An exposed β-strand flanked by helices poses a double problem of recognition: its backbone amides and carbonyls need hydrogen-bond partners, while the nonpolar side chains around it need a complementary surface to shield them from water. The site studied here, on a putative glucosyl-3-phosphoglycerate synthase from Actinomycetes, made both demands.

The target sequence was: MPGKGEVLWRSLLVTAGTIVCFIDADLKDFSSEFVSGIVGPLLTDPDVALVKGMYDRPLGGAAGQGGRVTELMARPLLNMHWPQLAGFVQPLGGEYAARRSLLEQLPFPVGYGVELGMLVDALHLVGLDALAQVDVGVRKHRHQDGQALGRMAAAIYRTAQLRLARGHLIRPSLTQFERGGDGFEPRTYSVDTEERPPMVEIAEYQARKAA

The starting design, a 77-residue minibinder, was: GEVVVGIDVTLPLEGPVTVEVVVEREDGDRLVVEIDVPSDNVSIVFIIVIDLDDDDSVNVTLTVRNKDGEEDTVTVN

Here is the predicted structure of the unmutated complex.
């Protein structure tokens, strides 16, 4: 079962556009101004390599689940360990565009850590001045349950840990508890993350570009 | 699981065009993405990430319209 990062990585293999715009289709309302806003800096400024959408989330309850992982985990991690990225309003947002020439050089965490890993790796490869944000207004997102958010947070944390050091997580697993019969039932998930190599290292991709 | 639809707009375009992408889910949810592509030679790919349940389906319709109102349309299931 491919994860989010895996499918994004594979999309580079089978497509050819030199500007790649990622859109998360879990949104209910969408406008061309949103996409034009994100792609625009790449069309007008050759020094920009990646553009993130920044947006306001409505009310704590409506924004809470996706925004909670951002506010409780990703933002503290970025602020403390990659302070140059502290200015990104929605670092985990799935709405962004980048040049293929950048993306093909990045490893992709196969799961939900892909956006954080990409920001960190892009910062190191091209520097902060090549990263931009555009205001795209207010976004509404679908809710996820608390267990799904926990798995997402664990994947994001592992992705950050791998970048901070060549980490030695002995057991990359997450145990969550649900109420059952007379007690709580544990469920344990593997949260280890595979990464696909930079696309430029893939022979099939190299052959396609040379043709 | 998550499914990705890639829409590759890599043509050298004569004049500005409008690209419209319509994602229609089985439950009736509809996402419309529209972009005005300038007259310059532009190569853009849209990677649309869709979370589908086992029994869900989605139709993706791409329309490219030039300034004269001429259109080409493709639908993918």
């Amino acid at each position: 079962m491919p994860g989010k990062g895996e499918v994004l990585w594979r999309s580079l293999l089978v497509t050819a556009g030199t500007i790649v715009c990622f859109i998360d289709a879990d949104l209910k309302d969408f406008s061309s101004e949103f996409v034009s806003g994100i792609v625009g800096p790449l069309l007008t400024d050759p020094d920009v390599a990646l553009v993130k959408g920044m947006y306001d989330r409505p009310l704590g309850g409506a924004a809470g689940q996706g925004g909670r992982v951002t506010e409780l985990m990703a933002r503290p991690l970025l602020n403390m360990h990659w302070p140059q990225l502290a200015g990104f309003v929605q670092p985990l947002g799935g709405e962004y565009a980048a040049r293929r020439s950048l993306l093909e050089q990045l490893p992709f965490p196969v799961g939900y850590g892909v956006e954080l890993g990409m920001l960190v790796d892009a910062l190191h490869l091209v520097g902060l001045d090549a990263l931009a944000q555009v205001d795209v207004g207010v976004r509404k997102h679908r809710h996820q349950d608390g267990q799904a958010l926990g798995r997402m947070a664990a994947a994001i944390y592992r992705t950050a840990q791998l970048r901070l050091a060549r980490g030695h997580l002995i057991r990359p697993s997450l145990t969550q508890f649900e109420r059952g019969g007379d007690g709580f039932e544990p469920r344990t998930y593997s949260v280890d993350t595979e990464e696909r190599p930079p696309m430029v290292e893939i022979a099939e991709y190299q052959a396609r570009k040379a043709a | 699981g998550e499914v990705v639809v890639g829409i590759d707009v890599t043509l050298p375009l004569e004049g500005p065009v409008t690209v419209e992408v319509v994602v229609e889910r089985e439950d009736g949810d509809r996402l419309v993405v529209e972009i005005d592509v300038p007259s310059d030679n532009v190569s853009i790919v849209f990677i649309i990430v869709i979370d589908l349940d086992d029994d869900d389906s989605v139709n993706v319709t791409l329309t490219v319209r030039n300034k004269d109102g001429e259109e080409d349309t493709v639908t993918v299931n």

All structures were computed, as was every verdict on whether binding grew, shrank or held; nothing was measured.

In the starting model, which served as the first baseline, the binder's fourth strand paired with the target backbone from T18 to A25. Its first strand lay near target V7 and A16, and its third covered target F30 and V35.

The first mutant, D8N+L31I, left predicted affinity about the same and was not adopted. Binder D8 had hydrogen-bonded to the backbone of target A16 and G17, whereas the neutral asparagine bonded only to A16. Binder I31 still touched target F30 but no longer reached A25. Together these small losses appeared tolerable.

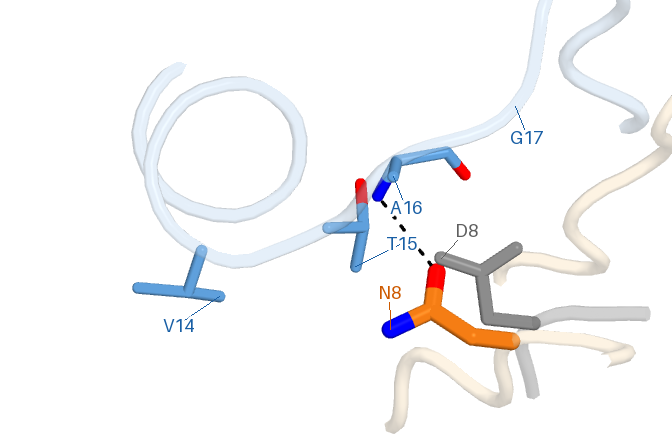
D8N beside target V14, T15, A16 and G17, with the old side chain in gray, the new one in orange and target residues in blue. The close-ups each come from a single predicted structure, whose polar contacts are dashed; the text follows the consensus of the predictions, so the two can differ.

D8S+I44V was predicted to weaken binding. Serine has less reach than the aspartate that had engaged the target loop, and valine is one carbon smaller than the isoleucine that had rested on target I19. Either truncation might have mattered, but the mutant could not be placed reliably on the target.

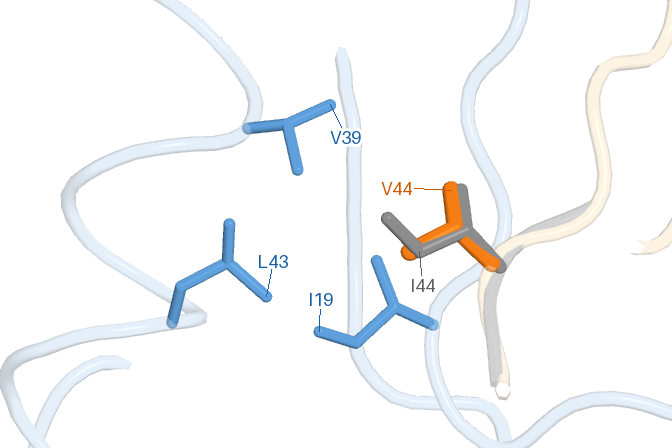
I44V with target I19, V39 and L43.

With E24R+E34L, predicted affinity held steady, and the baseline stayed. Binder position 24 had no lasting contact with either charge. L34 formed a hydrogen bond to target S32, which the glutamate had only grazed, but the bond used its backbone rather than its new side chain.

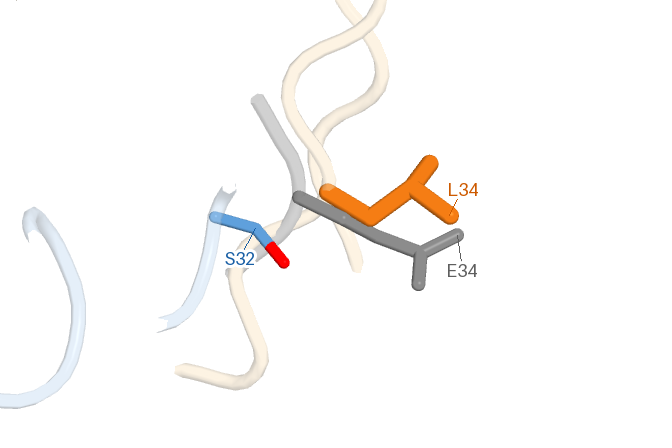
E34L next to target S32.

Predicted affinity fell with V45M+I48L. Both positions belonged to the binder's pairing strand, where V45 had nestled against target T15, G17 and V20, and I48 against target I23. No dependable complex emerged. Replacing β-branched residues, which favor an extended backbone, may have unsettled the strand, or methionine may have been too long.

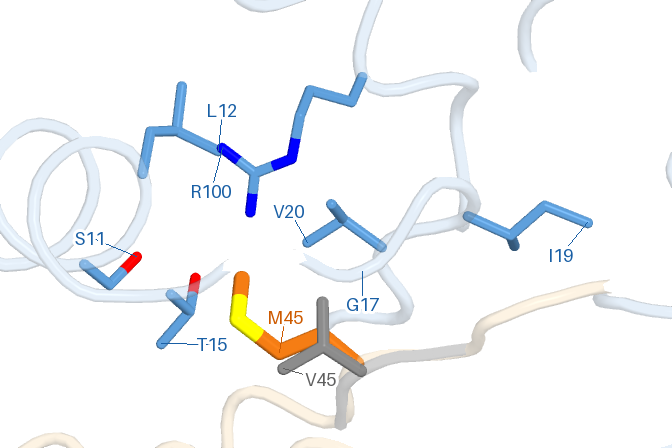
V45M among target S11, T15, G17, I19 and V20.

G6R+D36T was predicted to strengthen binding and became the baseline. Glycine had offered the target nothing, but R6 reached from the first strand to hydrogen-bond with target S11 and lie against S11, V14 and T15. Arginine, a polar head on an aliphatic stem, suits such a mixed surface. Binder T36 only brushed target L43, so R6 seemed the likelier contributor, although neither substitution was tested alone.

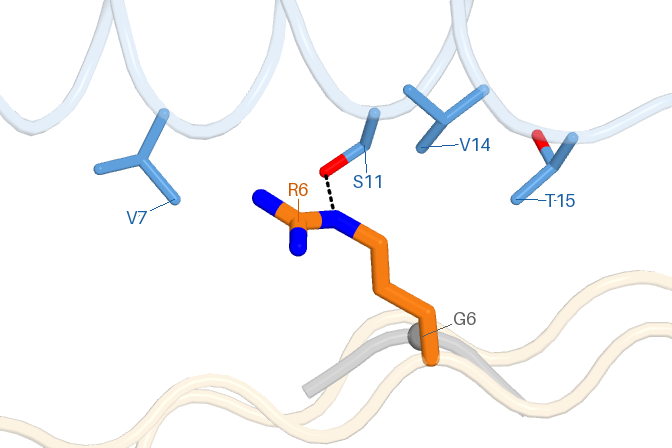
G6R with target V7, S11, V14 and T15.

For N41R+F46E+I47V, predicted affinity fell sharply. Binder N41 had been marginal, but F46 had covered target C21, and I47 had met target S11 and F22. The mutant gave no trustworthy structure. A plausible cost was stripping water from a carboxylate at a nonpolar site, perhaps compounded by the smaller valine.

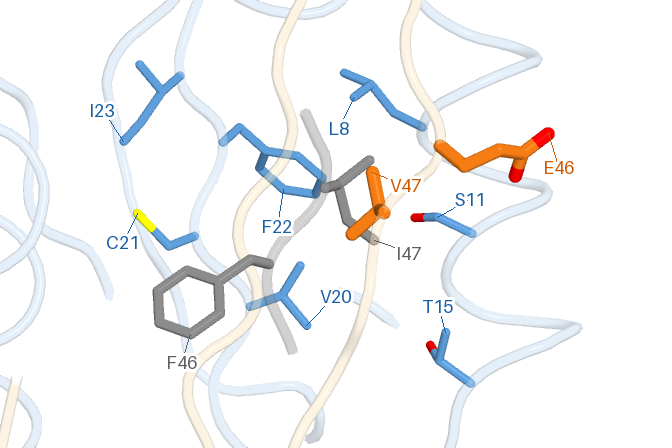
I47V and F46E facing target S11, V20, C21, F22 and I23.

R6K+R30V+I48T was also predicted to weaken binding greatly. Lysine lacks the guanidinium group of R6, which had bonded to target S11, and threonine brought a hydroxyl to where I48 had lain against target I23. Binder R30 had scarcely reached target F30. Without a reliable model of the complex, the loss could not be apportioned.

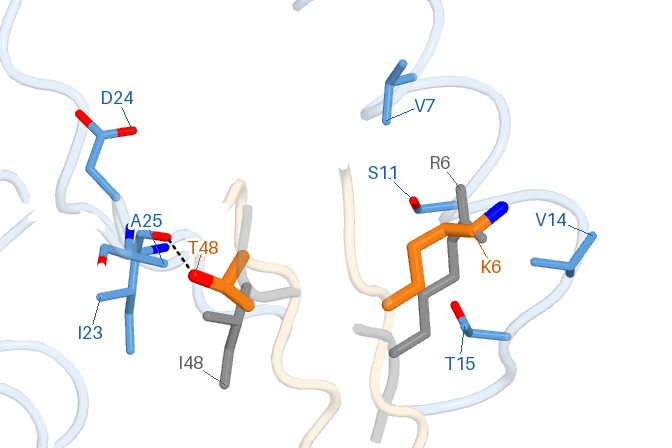
R6K and I48T with target S11, V14, T15 and I23.

V3I+D8S lowered predicted affinity. Binder position 3 made no stable contact before or after, while S8 merely skimmed target T15 and A16 and gave up the aspartate's hydrogen bonds to the A16 and G17 backbone. Serine was probably too short to span that gap, though an effect of V3I within the binder remained possible.

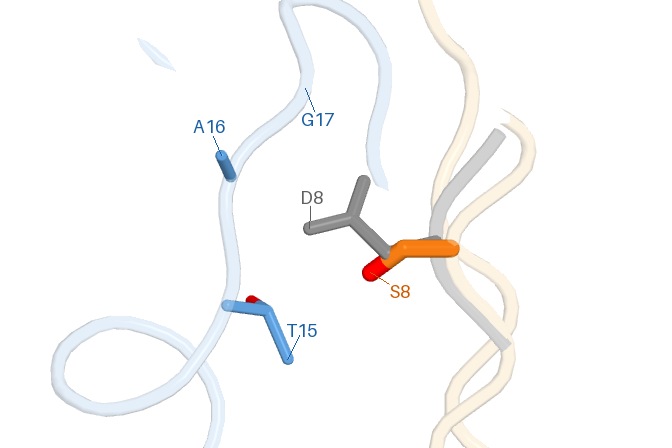
D8S beside target T15, A16 and G17.

A large drop in predicted affinity followed R6E+D8S+T10N. These substitutions altered the first-strand residues that had held target S11 and the stretch from V14 to G17. That grip was presumably disrupted, but the mutant's position was too uncertain to show how.

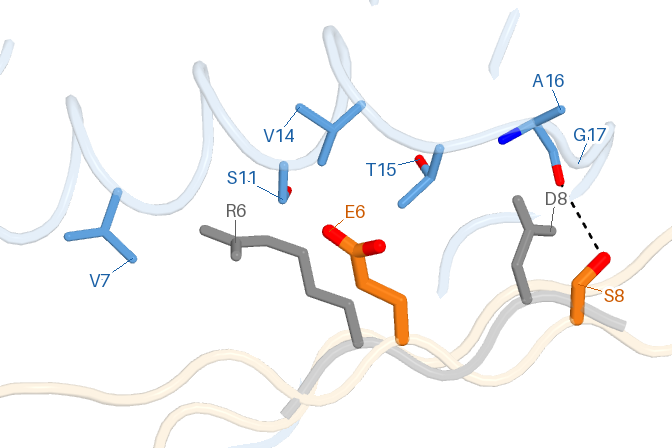
R6E and D8S along target S11, V14, T15, A16 and G17.

N41E+V45S+D51R made little difference to predicted affinity and was set aside. Binder S45 preserved the strand pairing, still touched target T15 and V20, and added a hydrogen bond to the backbone of target G17, suggesting that a small polar residue could fit here. Binder E41 made no lasting contact, and R51 sat near the like charge of target R142, so opposing effects may have cancelled.

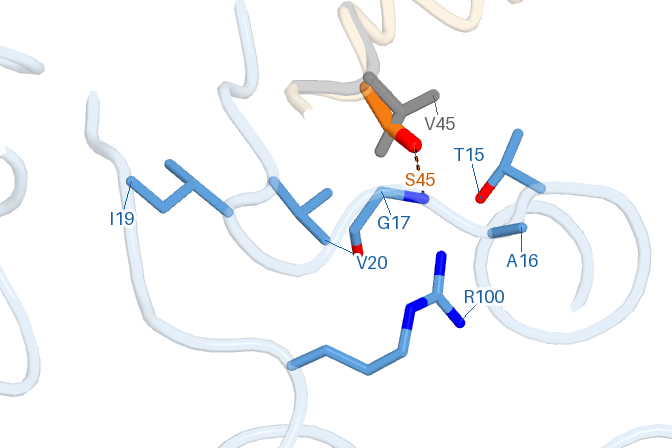
V45S among target T15, G17, I19 and V20.

Predicted affinity rose with V17I+V33L+E34L, which became the baseline. In the third strand, L33 exchanged the valine's contact with target V35 for I23 and F30, a nonpolar patch suited to a longer hydrocarbon chain. Binder L34 leaned on target S32, where the glutamate's backbone had bonded to target S36, and I17 stayed out of the interface. Since E34L had appeared in a neutral mutant, V33L was a reasonable but unproven source of the gain.

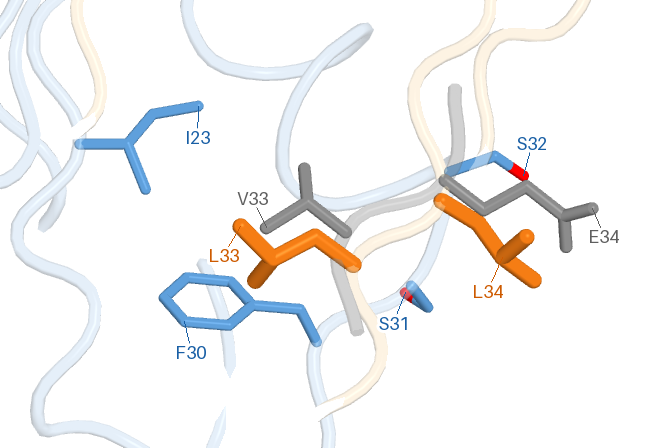
V33L and E34L with target I23, F30, S31 and S32, the old binder superimposed on the new pose.

F46V+D53Y was predicted to weaken binding severely. It removed both the ring that had covered target C21 and V35 and the loop carboxylate that had formed a salt bridge with target R142. No credible pose was found, and either loss could have been responsible.

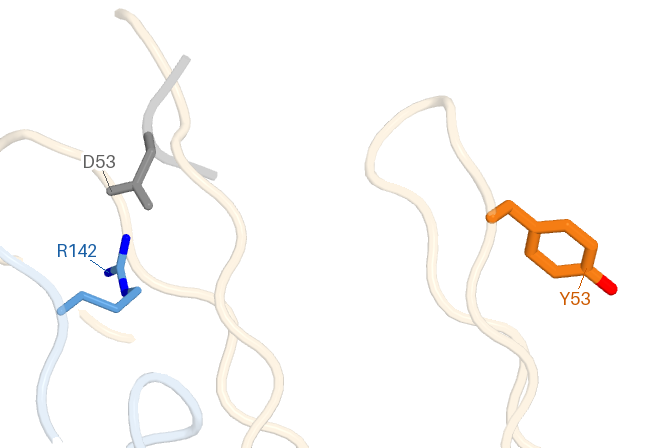
D53Y near target R142, with the mutant superimposed on the earlier design's pose.

P38V+D72T produced a large rise in predicted affinity and was carried forward. Neither new residue made steady contact with the target, and of the old pair only P38 had grazed it, at L43. The binder nevertheless shifted. Its first strand gave up target V7 and S11, including the R6 hydrogen bond, and instead set V5 on target F30, and I7 and V9 on target V35. Removing proline, which restricts the backbone and lacks an amide hydrogen, may have permitted this rearrangement, but local contacts did not explain it.

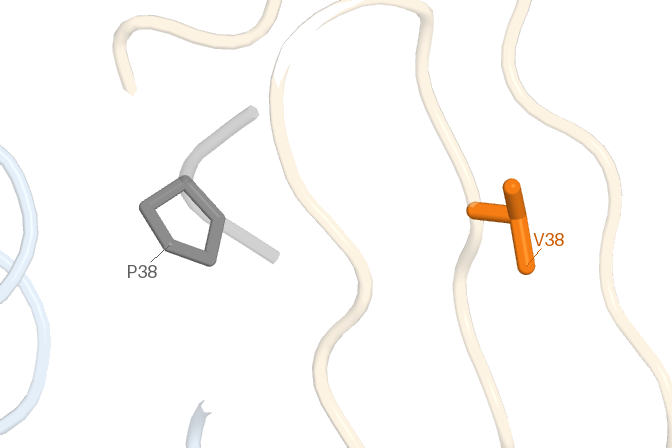
P38V, with the old binder superimposed on the new pose and no target residue near enough to be drawn.

Against this new baseline, L11T+L34Q+D56Q cut predicted affinity steeply. Binder L11 had lain across target S36, V39 and L43, a surface that threonine failed to engage. Q34 traded the leucine's contact with target T15 for a backbone hydrogen bond to target S32, and position 56 lost a faint contact with target R142. The first strand moved back toward target V7 and S11, suggesting that one or both leucines had anchored the newer arrangement.

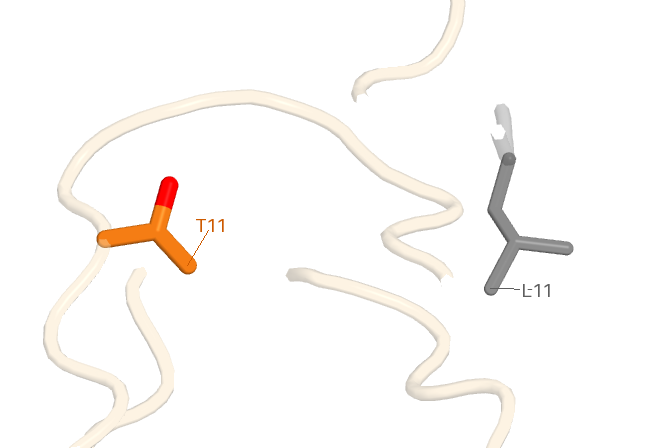
L11T, with the old binder overlaid on the new pose and no target residue within drawing range.

I7F+D8Q was predicted to weaken binding. Binder F7 kept the contact with target V35 and added F30, while Q8 still bonded through its backbone to target S32, though no longer in the backbone-to-backbone manner of D8. These contacts offered no clear explanation, but broader aromatic contact did not ensure a gain.

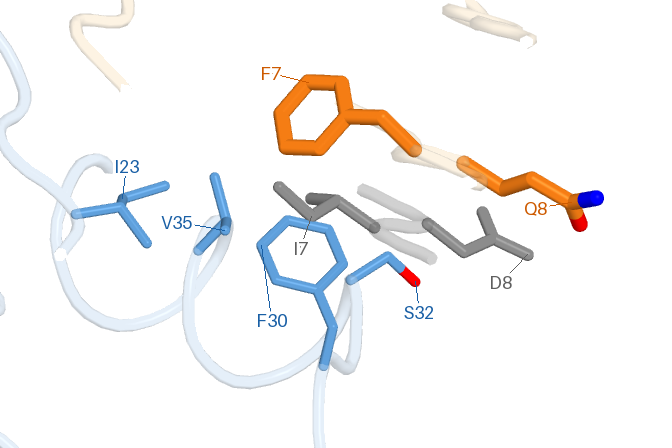
I7F and D8Q with target I23, F30, S32 and V35.

Predicted affinity likewise declined with D8S+V9L. Binder L9 rested on target V35 just as valine had, but S8 lost the backbone pairing with target S32, and the salt bridge from binder D53 to target R142 disappeared. Because serine has the same backbone groups as aspartate, the lost pairing probably reflected a local adjustment of the strand.

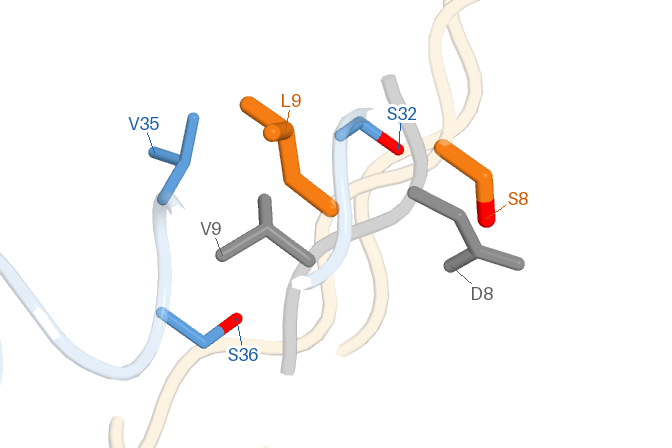
D8S and V9L beside target S32, V35 and S36.

E26K+R30V+V45F was predicted to weaken binding markedly. Reversing the charge at binder position 26 abolished a salt bridge to target R10, and V30 lost the arginine's hydrogen bond to the backbone of target P2. F45 kept the strand pairing and reached target S11, yet binder L34 parted from target T15 and binder T10 from target S36. The missing polar links, crowding by the ring, or both could have accounted for the fall.

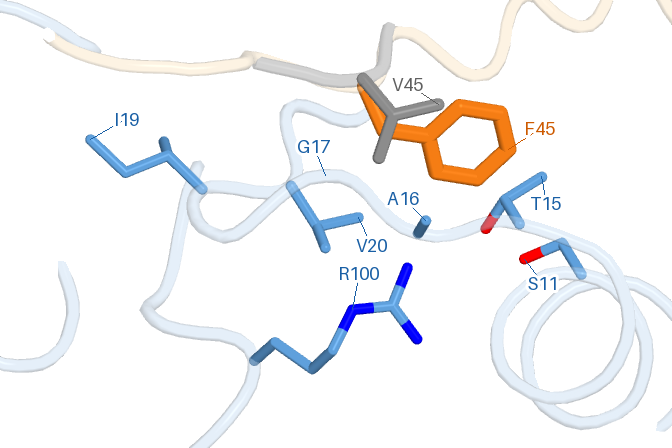
V45F among target S11, T15, I19 and V20.

The best design thus carried G6R+V17I+V33L+E34L+D36T+P38V+D72T. Its interface was modelled with confidence, and its predicted affinity stood far above that of the start.

Its sequence was: GEVVVRIDVTLPLEGPITVEVVVEREDGDRLVLLITVVSDNVSIVFIIVIDLDDDDSVNVTLTVRNKDGEETTVTVN

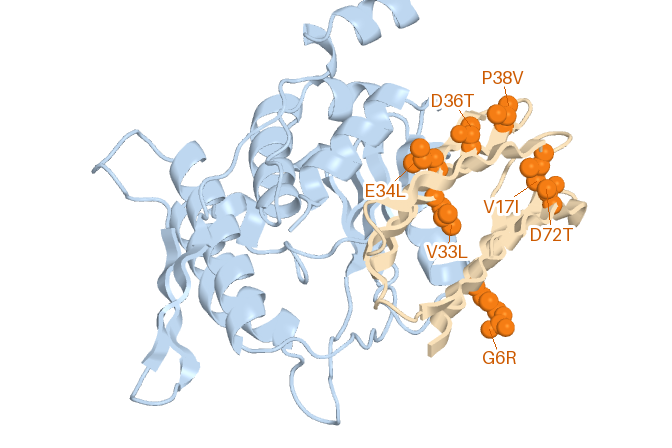
The whole final complex, with the target in pale blue, the binder in pale orange and side chains that differ from the start as orange spheres.

The predictions favored a binder whose residues 43 to 49 paired with the target backbone from T18 to A25, with hydrophobic side chains at I44, F46, I47 and I48. Position 45 appeared to prefer a small residue, either valine or serine. In the best arrangement, aliphatic V5, I7, V9 and L11 covered the target surface formed by F30, V35, V39 and L43, while binder V32 and L34 met target V7 and T15. At the rim, acidic binder E26 and D53 complemented target R10 and R142, and binder R30 bonded to the backbone of target P2.

The predictions disfavored mutants that made L11, F46 or I48 smaller or more polar, enlarged position 45, put serine or glutamine at position 8, or removed the rim's salt bridges. Each of these preferences was inferred from substitutions made in combination.